# Tracing a nanobody's interface with a *Pedobacter* isomerase

The target is an isomerase from *Pedobacter cryoconitis*, possibly just one domain of it: MQTIEESITQYGKAWSTKGLENIKMALKNCWTPVSTYVDTQNDMITGIDDLAAHINELHEQTPGNKLQQLSKVDHHHNSGRFSWEFTGPDGKKIPGMDFLEFNDQNQITSIVGFFGPFTDL

The starting binder is a nanobody: QVQLVESGGGLVQPGGSLRLSCVDSRSGILRLSENWYRQAPGKERELVAALLINGSIEYADSVKGRFTISRDNAKNTVYLQMRDLKPEDTAVYYCNLETLLPKGGAPWGQGTQVTVSS

Co-folded model of the target and the binder:
């Protein structure tokens, strides 16, 4: 049985993979047909096909982009978080973090993404 | 190619309201900020409102409390709701999208004229 850390690695690979069918394949073991993705810029996306299409569109709009996990996955009670960095084609970097929920099979059931640095007090 | 189209301007009396719209037909692009600027004749273009990538909002002091920026993701539209308009708000209003693409954000559009008659 894969760990949640391994599921997040597969999830990260999906964001680093080009081609719609390749993205779907990267998601198949860490995502489910009812899993949801939302972030500060995008309304909720449900399921493997729609998330893969979203990722594919991001690659088309920002050729040469790169997404890198920067932290381990902190988790408890089937919830977790990790940080990441998005690098655009010009080398500009955007930090971020994801909150996630996962099931007892360590499949990710929801991602809530936060882009950019924390707002200062 | 990102193409922004501003609309909703017009002639209004002091104290009136207008809602400006900025339509971007593209999806899936990361938006570092979504901005409204304005430029009065003979003056420099100034930032009016910004919706930042982390969800925070910034307003120029001169419009704070009177203007509200918002976004409708389903329509790919950024709004600037202007209330309690004053003659000094008279300007051409532009929207601008800053992205991760090389050389900064999209080119400026033609803008939308707001005229507040005294």
């Amino acid at each position: 049985m894969q760990t949640i850390e391994e599921s997040i690695t597969q999830y990260g690979k999906a964001w680093s993979t080009k081609g719609l069918e390749n993205i779907k394949m990267a998601l198949k073991n860490c995502w489910t047909p009812v899993s949801t993705y939302v972030d500060t810029q995008n309304d909720m996306i449900t399921g493997i096909d729609d998330l893969a299409a979203h990722i594919n569109e991001l690659h088309e709009q920002t050729p040469g982009n790169k997404l890198q996990q920067l932290s381990k996955v902190d988790h408890h009670h089937n919830s977790g978080r990790f940080s990441w960095e998005f690098t655009g084609p010009d080398g500009k970097k955007i930090p971020g973090m994801d909150f996630l929920e996962f099931n007892d099979q360590n499949q990710i059931t929801s991602i809530v993404g936060f882009f950019g640095p924390f707002t200062d007090l | 190619q990102v193409q922004l189209v501003e609309s909703g301007g017009g002639l209004v009396q002091p104290g009136g309201s207008l809602r400006l719209s900025c339509v971007d037909s593209r999806s899936g692009i990361l938006r570092l900020s979504e901005n409204w600027y304005r430029q009065a004749p003979g003056k420099e273009r100034e930032l009016v409102a910004a919706l930042l990538i982390n969800g925070s909002i910034e307003y120029a002091d001169s419009v704070k409390g009177r203007f509200t920026i918002s976004r409708d993701n389903a329509k790919n539209t950024v709004y600037l709701q202007m209330r309690d308009l004053k003659p000094e708000d008279t300007a051409v209003y532009y929207c601008n999208l800053e992205t991760l693409l090389p050389k900064g954000g999209a080119p400026w559009g033609q803008g939308t004229q707001v005229t507040v008659s005294s």

Residues are numbered sequentially along each chain, without an antibody numbering scheme. Nothing here is measured in a lab: the structures are predicted, and each effect is judged by a computed score for the interface.

The target site combines helical residues (H54, E57, L58, Q61), strand residues (F86, G88, K92, I94, F115) and loops, including T40 to D43, P89 to D90 and G116 to T119. At the start, the binder's CDR1 sets L30 against target L58, F86 and F115, while R31 hydrogen-bonds to target Q41. In CDR2, N54 reaches target G116, P117 and T119. In CDR3, L100 lies across the target's strands.

Each round alters the parent sequence, meaning the best design so far, and is compared with it.

## Round 1: L100F

With L100F in CDR3, the design ranks higher. Leucine contacts target F86, G88, K92 and I94. Phenylalanine keeps all four and also reaches T62, P89 and D90, so its broad ring probably covers this largely nonpolar patch better. CDR1 adjusts too: S27 loses its hydrogen bond to target E57, while the G28 and L30 backbones bond to target Q61. L100F is carried forward.

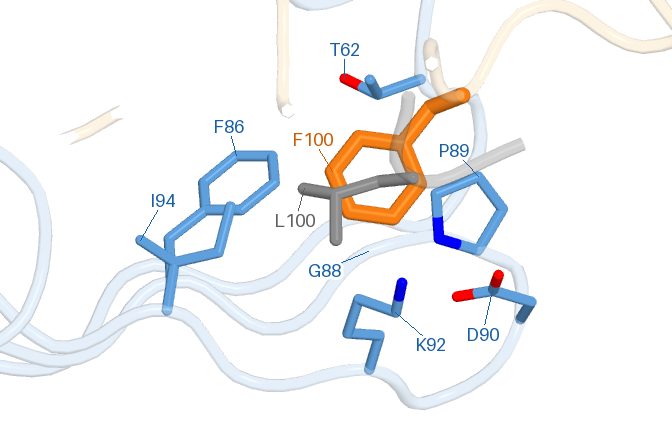
L100F beside target T62, F86, G88, P89, D90, K92 and I94, with the old side chain gray, the new one orange and target residues blue. Each close-up shows one of several predicted models, with close polar atoms joined by dashes; the text counts only contacts that most of the models share.

## Round 2: G28V, L101E, A106S

Computed binding goes up when G28V, L101E and A106S are made together. The new side chains do little directly: V28 only grazes target Q61, E101 gives up leucine's contact with it, and position 106 stays off the interface. However, binder I29 now rests against target E57 and L58, and the S27 backbone bonds to Q61 as G28 and L30 let go. A reseated CDR1 may explain the gain, though no single change can be credited. All three enter the parent sequence.

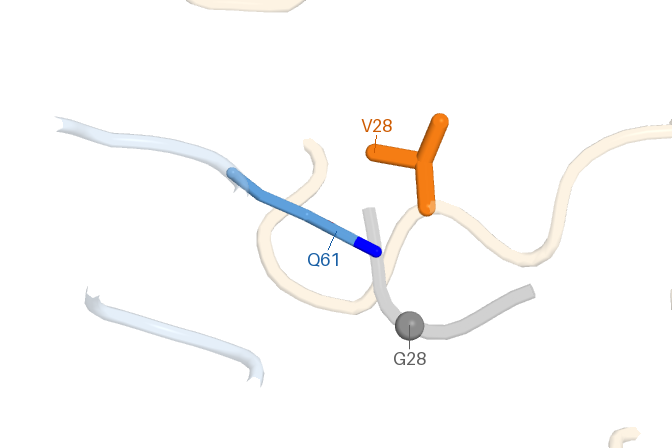
G28V near target Q61, with the old binder laid onto the new pose.

## Round 3: I29H, R31T, F100H

The combination of I29H, R31T and F100H is predicted to be severely damaging. H29 loses isoleucine's fit against target H54, E57 and L58. T31 keeps a hydrogen bond from its own backbone to target Q41, but lacks arginine's side-chain contacts. H100 bonds to target D90 yet no longer reaches T62 or P89. Any of these losses could contribute, and the parent sequence stands.

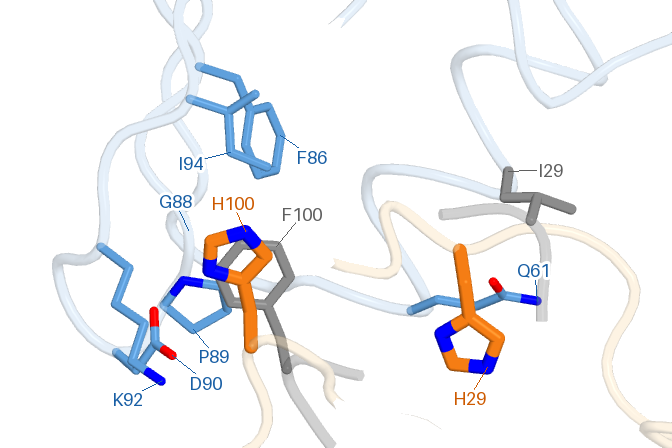
F100H and I29H with target Q61, F86, G88, P89, D90, K92 and I94.

## Round 4: S27D, R31A, L32I

S27D, R31A and L32I, all in CDR1, give a design that ranks far lower. The model cannot place it reliably, so its contacts are unknown. In the parent sequence, these positions engage target Q61, Q41, and K92 with I94, respectively. Removing the arginine side chain is a plausible cause, but this round cannot isolate it. None is kept.

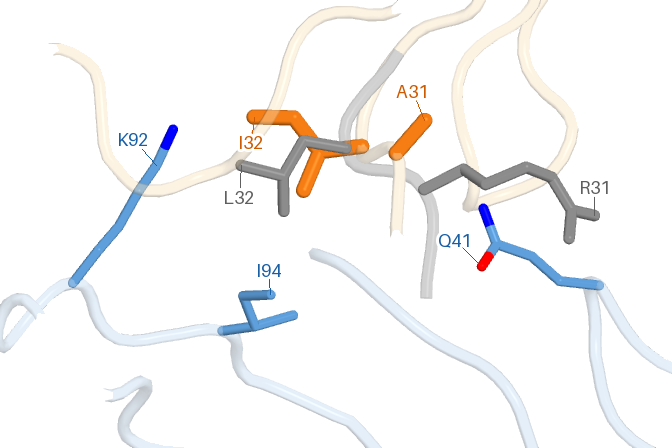
L32I and R31A near target Q41, K92 and I94, with the variant laid onto the earlier design's pose.

## Round 5: V28A, L30I, I57T

Together, V28A, L30I and I57T are predicted to be tolerated, with little net effect. I30 holds on to target L58 and F86 but loses F115, while the binder's I29 backbone gains a hydrogen bond to target N42, perhaps in compensation. Position 28 still only brushes target Q61, and position 57 has no lasting contact. The parent sequence is unchanged.

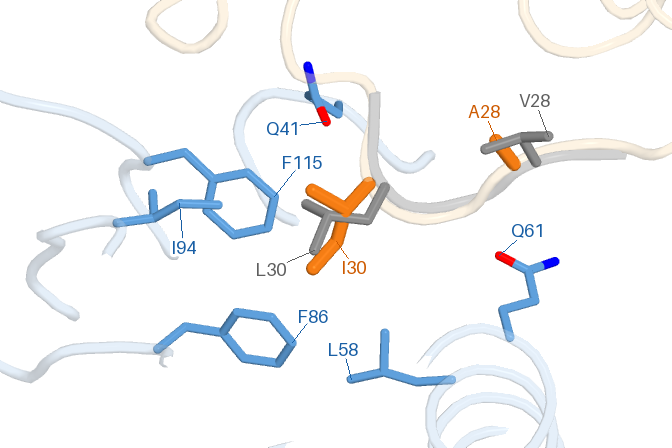
L30I and V28A with target Q41, L58, Q61, F86, I94 and F115.

## Round 6: I29T, R31E, I53W

Computed binding goes down sharply with I29T, R31E and I53W. No trustworthy pose emerges, so explanations are tentative. Threonine brings polarity against target L58, glutamate reverses the charge beside target Q41, and tryptophan may be too bulky where I53 meets target I94 and F115. The changes are dropped.

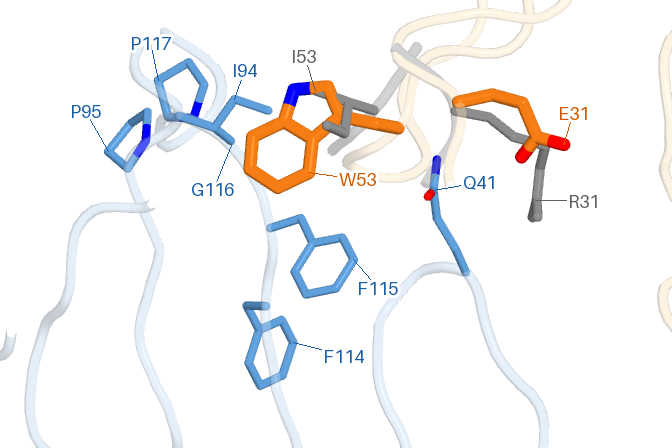
I53W and R31E near target Q41, I94, F115 and G116, with the variant laid onto the earlier design's pose.

## Round 7: I29V, E34Q, P102D

A design carrying I29V, E34Q and P102D ranks about level with the parent sequence. The shorter V29 loses target H54 but still lies along E57, L58 and Q61. Neither Q34 nor D102 touches the target consistently. Elsewhere, binder K103 forms a salt bridge with target D90 and binder L32 leaves target I94. Gains and losses may cancel, and nothing is adopted.

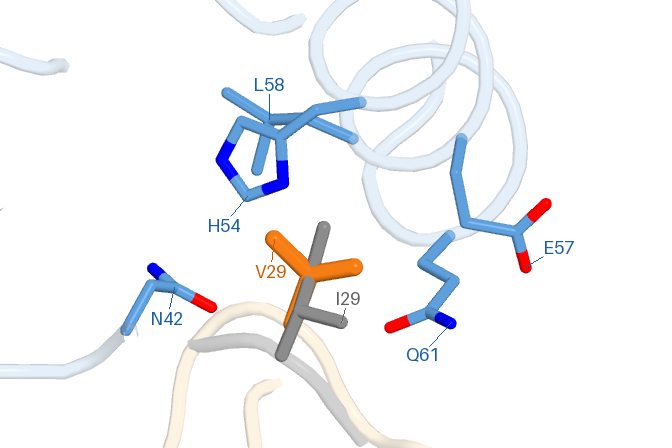
I29V beside target N42, H54, E57, L58 and Q61.

## Round 8: I57E

I57E, in CDR2, is predicted to be tolerated, ranking about the same. Neither side chain makes a stable contact with the target, which probably explains why even a new charge matters so little. The parent sequence keeps I57.

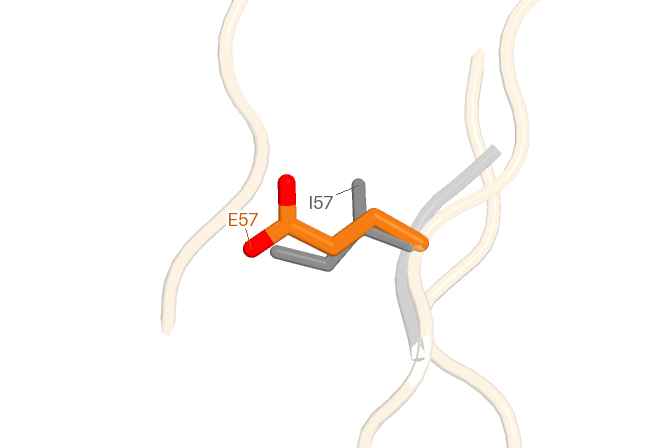
I57E, with no target residue close enough to be drawn.

## Round 9: S33A

Computed binding holds roughly steady after S33A. Although this CDR1 position follows several interface residues, neither serine nor alanine engages the target, so the hydroxyl appears dispensable. S33 stays.

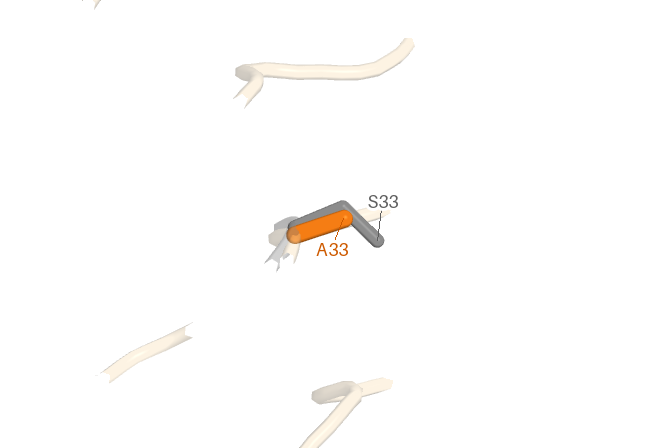
S33A, which has no target residue near enough to show.

## Round 10: I29S, N54S, F100L

The variant with I29S, N54S and F100L is inferior by the score. S29 hydrogen-bonds to target Q61 and still touches L58, but loses H54 and E57. S54 lacks asparagine's hydrogen bonds to the target's P117 backbone and T119. L100 covers only target F86, K92 and I94. Each smaller side chain gives up contacts, so the cost may be shared. The variant is set aside.

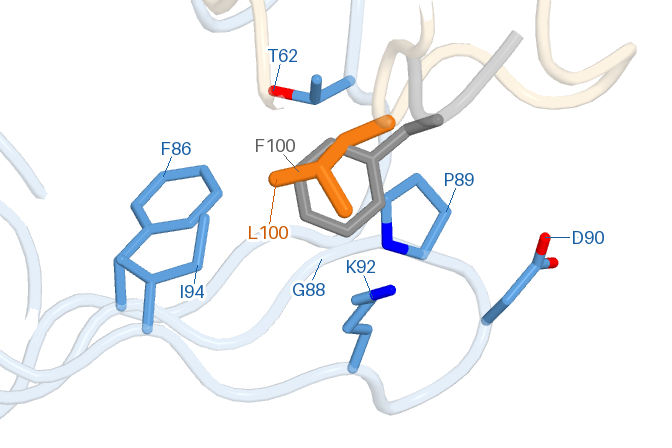
F100L against target T62, F86, G88, P89, D90, K92 and I94.

## Round 11: S27Y, L30I, P102S

Making S27Y, L30I and P102S yields a design that is superior by the score. Y27 retains the backbone bond to target Q61 and adds hydrogen bonds to N42 and the Q41 backbone, tying the target's helix and loop to one binder residue. As in round 5, I30 loses target F115 while the I29 backbone bonds to target N42.

S102 makes no lasting contact, but neighboring K103 pairs with target D90. This also happens in round 7, so removing the proline may free CDR3 to reach it. The credit belongs to the set, and all three changes join the parent sequence.

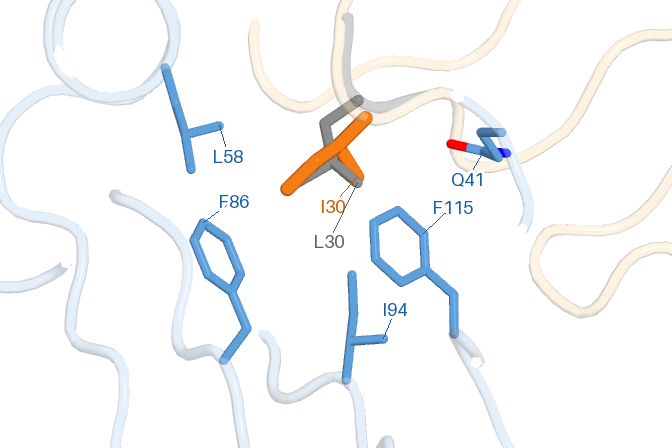
L30I among target Q41, L58, F86, I94 and F115.

## Round 12: Y27S, I29V, K103E

With Y27S, I29V and K103E, the design ranks lower. S27 gives up tyrosine's bonds to target Q41 and N42, and V29 loses target H54 and N42. E103 replaces the salt bridge with a negative charge close to target D90, which is likely repulsive. Since I29V appears in round 7 without a net penalty, the other two are likelier causes. None is retained.

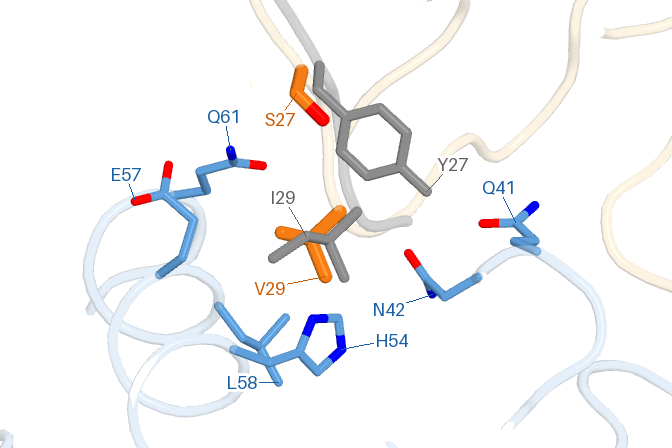
I29V and Y27S with target Q41, N42, H54, E57, L58 and Q61.

## Round 13: F100D

F100D alone is predicted to be damaging. Of the ring's contacts with target T62, F86, G88, P89, K92 and I94, aspartate keeps only P89. It also puts a like charge near target D90, and binder K103 loses its salt bridge. Lost nonpolar coverage and repulsion probably both contribute, so F100 remains.

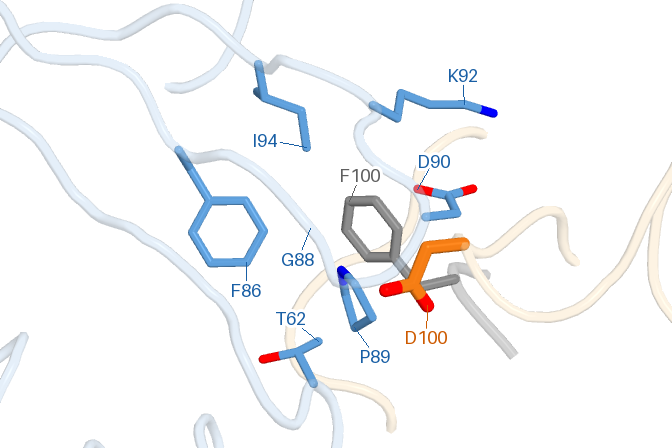
F100D beside target T62, F86, G88, P89, D90, K92 and I94.

## Round 14: R31H

Computed binding goes down with R31H. Arginine lies along target Q41 and hydrogen-bonds to that residue's backbone, while its own backbone makes another bond to Q41. Histidine preserves only the last of these, suggesting that it cannot reproduce arginine's reach and bonding geometry. R31 is kept.

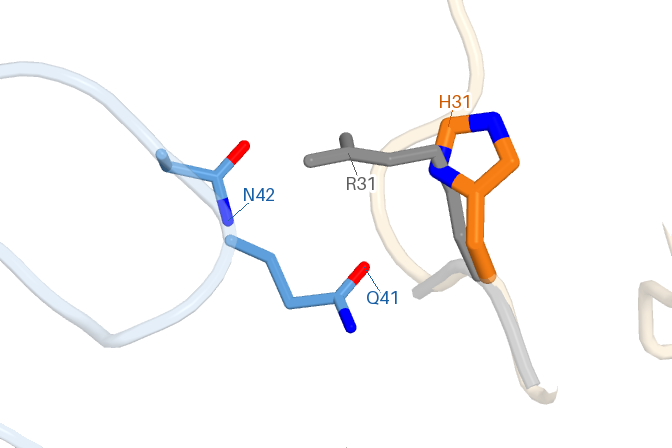
R31H next to target Q41 and N42.

## Round 15: R31K

R31K is markedly inferior by the score. Lysine is long and positive, yet it too keeps only the bond from its own backbone to target Q41. Arginine's flat guanidinium group, with its several hydrogen-bond donors, seems to matter beyond charge alone. The contacts do not explain why lysine fares worse than histidine. The parent sequence again stands.

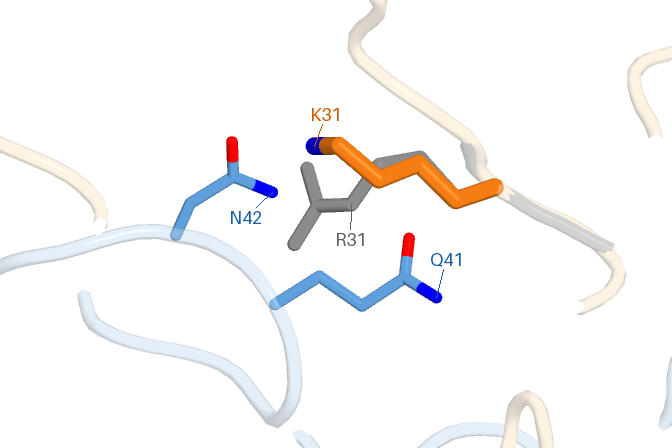
R31K alongside target Q41 and N42.

## Round 16: G55A

G55A, in CDR2, leaves the ranking essentially unchanged. Both glycine and alanine only skim target T40, so the added methyl group appears to fit without contributing much. It is not carried forward.

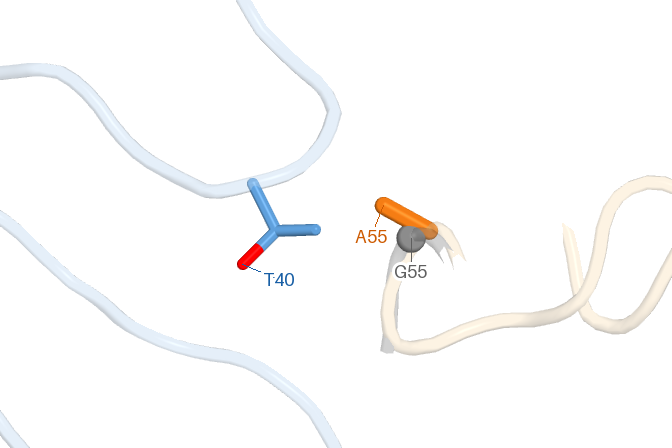
G55A near target T40.

## The resulting design

The best design comes from round 11. It carries S27Y, G28V, L30I, L100F, L101E, P102S and A106S, ranks far higher than the start, and has a confidently predicted interface.

Its sequence is: QVQLVESGGGLVQPGGSLRLSCVDSRYVIIRLSENWYRQAPGKERELVAALLINGSIEYADSVKGRFTISRDNAKNTVYLQMRDLKPEDTAVYYCNLETFESKGGSPWGQGTQVTVSS

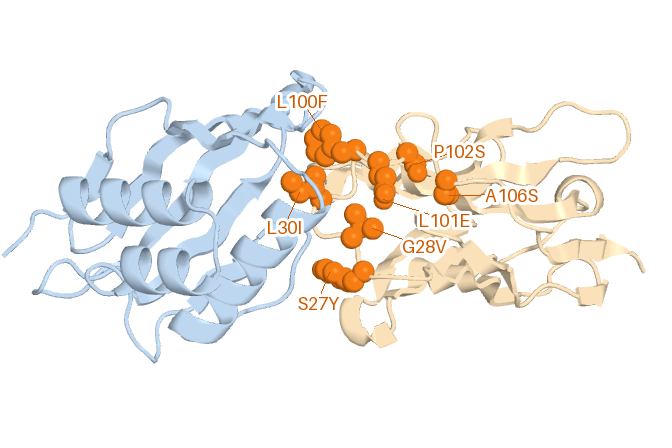
The whole final complex, with the target pale blue, the binder pale orange and side chains that differ from the start as orange spheres.

## What this target wants from a binder

Single changes give the clearest evidence. The predictions favor phenylalanine at binder position 100, spread over the patch around target F86 and I94, and arginine at 31, bonded to target Q41.

Evidence from combined changes is less certain. It favors branched nonpolar side chains at binder 29 and 30 against target L58, tyrosine at 27 reaching target Q41 and N42, asparagine at 54 by target P117 and T119, and lysine at 103 opposite target D90. Binder L32, I53 and framework N73 complete the modelled interface, meeting target K92, I94 with F115, and Q41 with D43, respectively.

The predictions argue against replacing binder R31, even with lysine, against shrinking F100, and against placing acidic side chains at 100 or 103, near target D90. Binder positions 33, 55 and 57 accept the changes tried but show no predicted gain from them.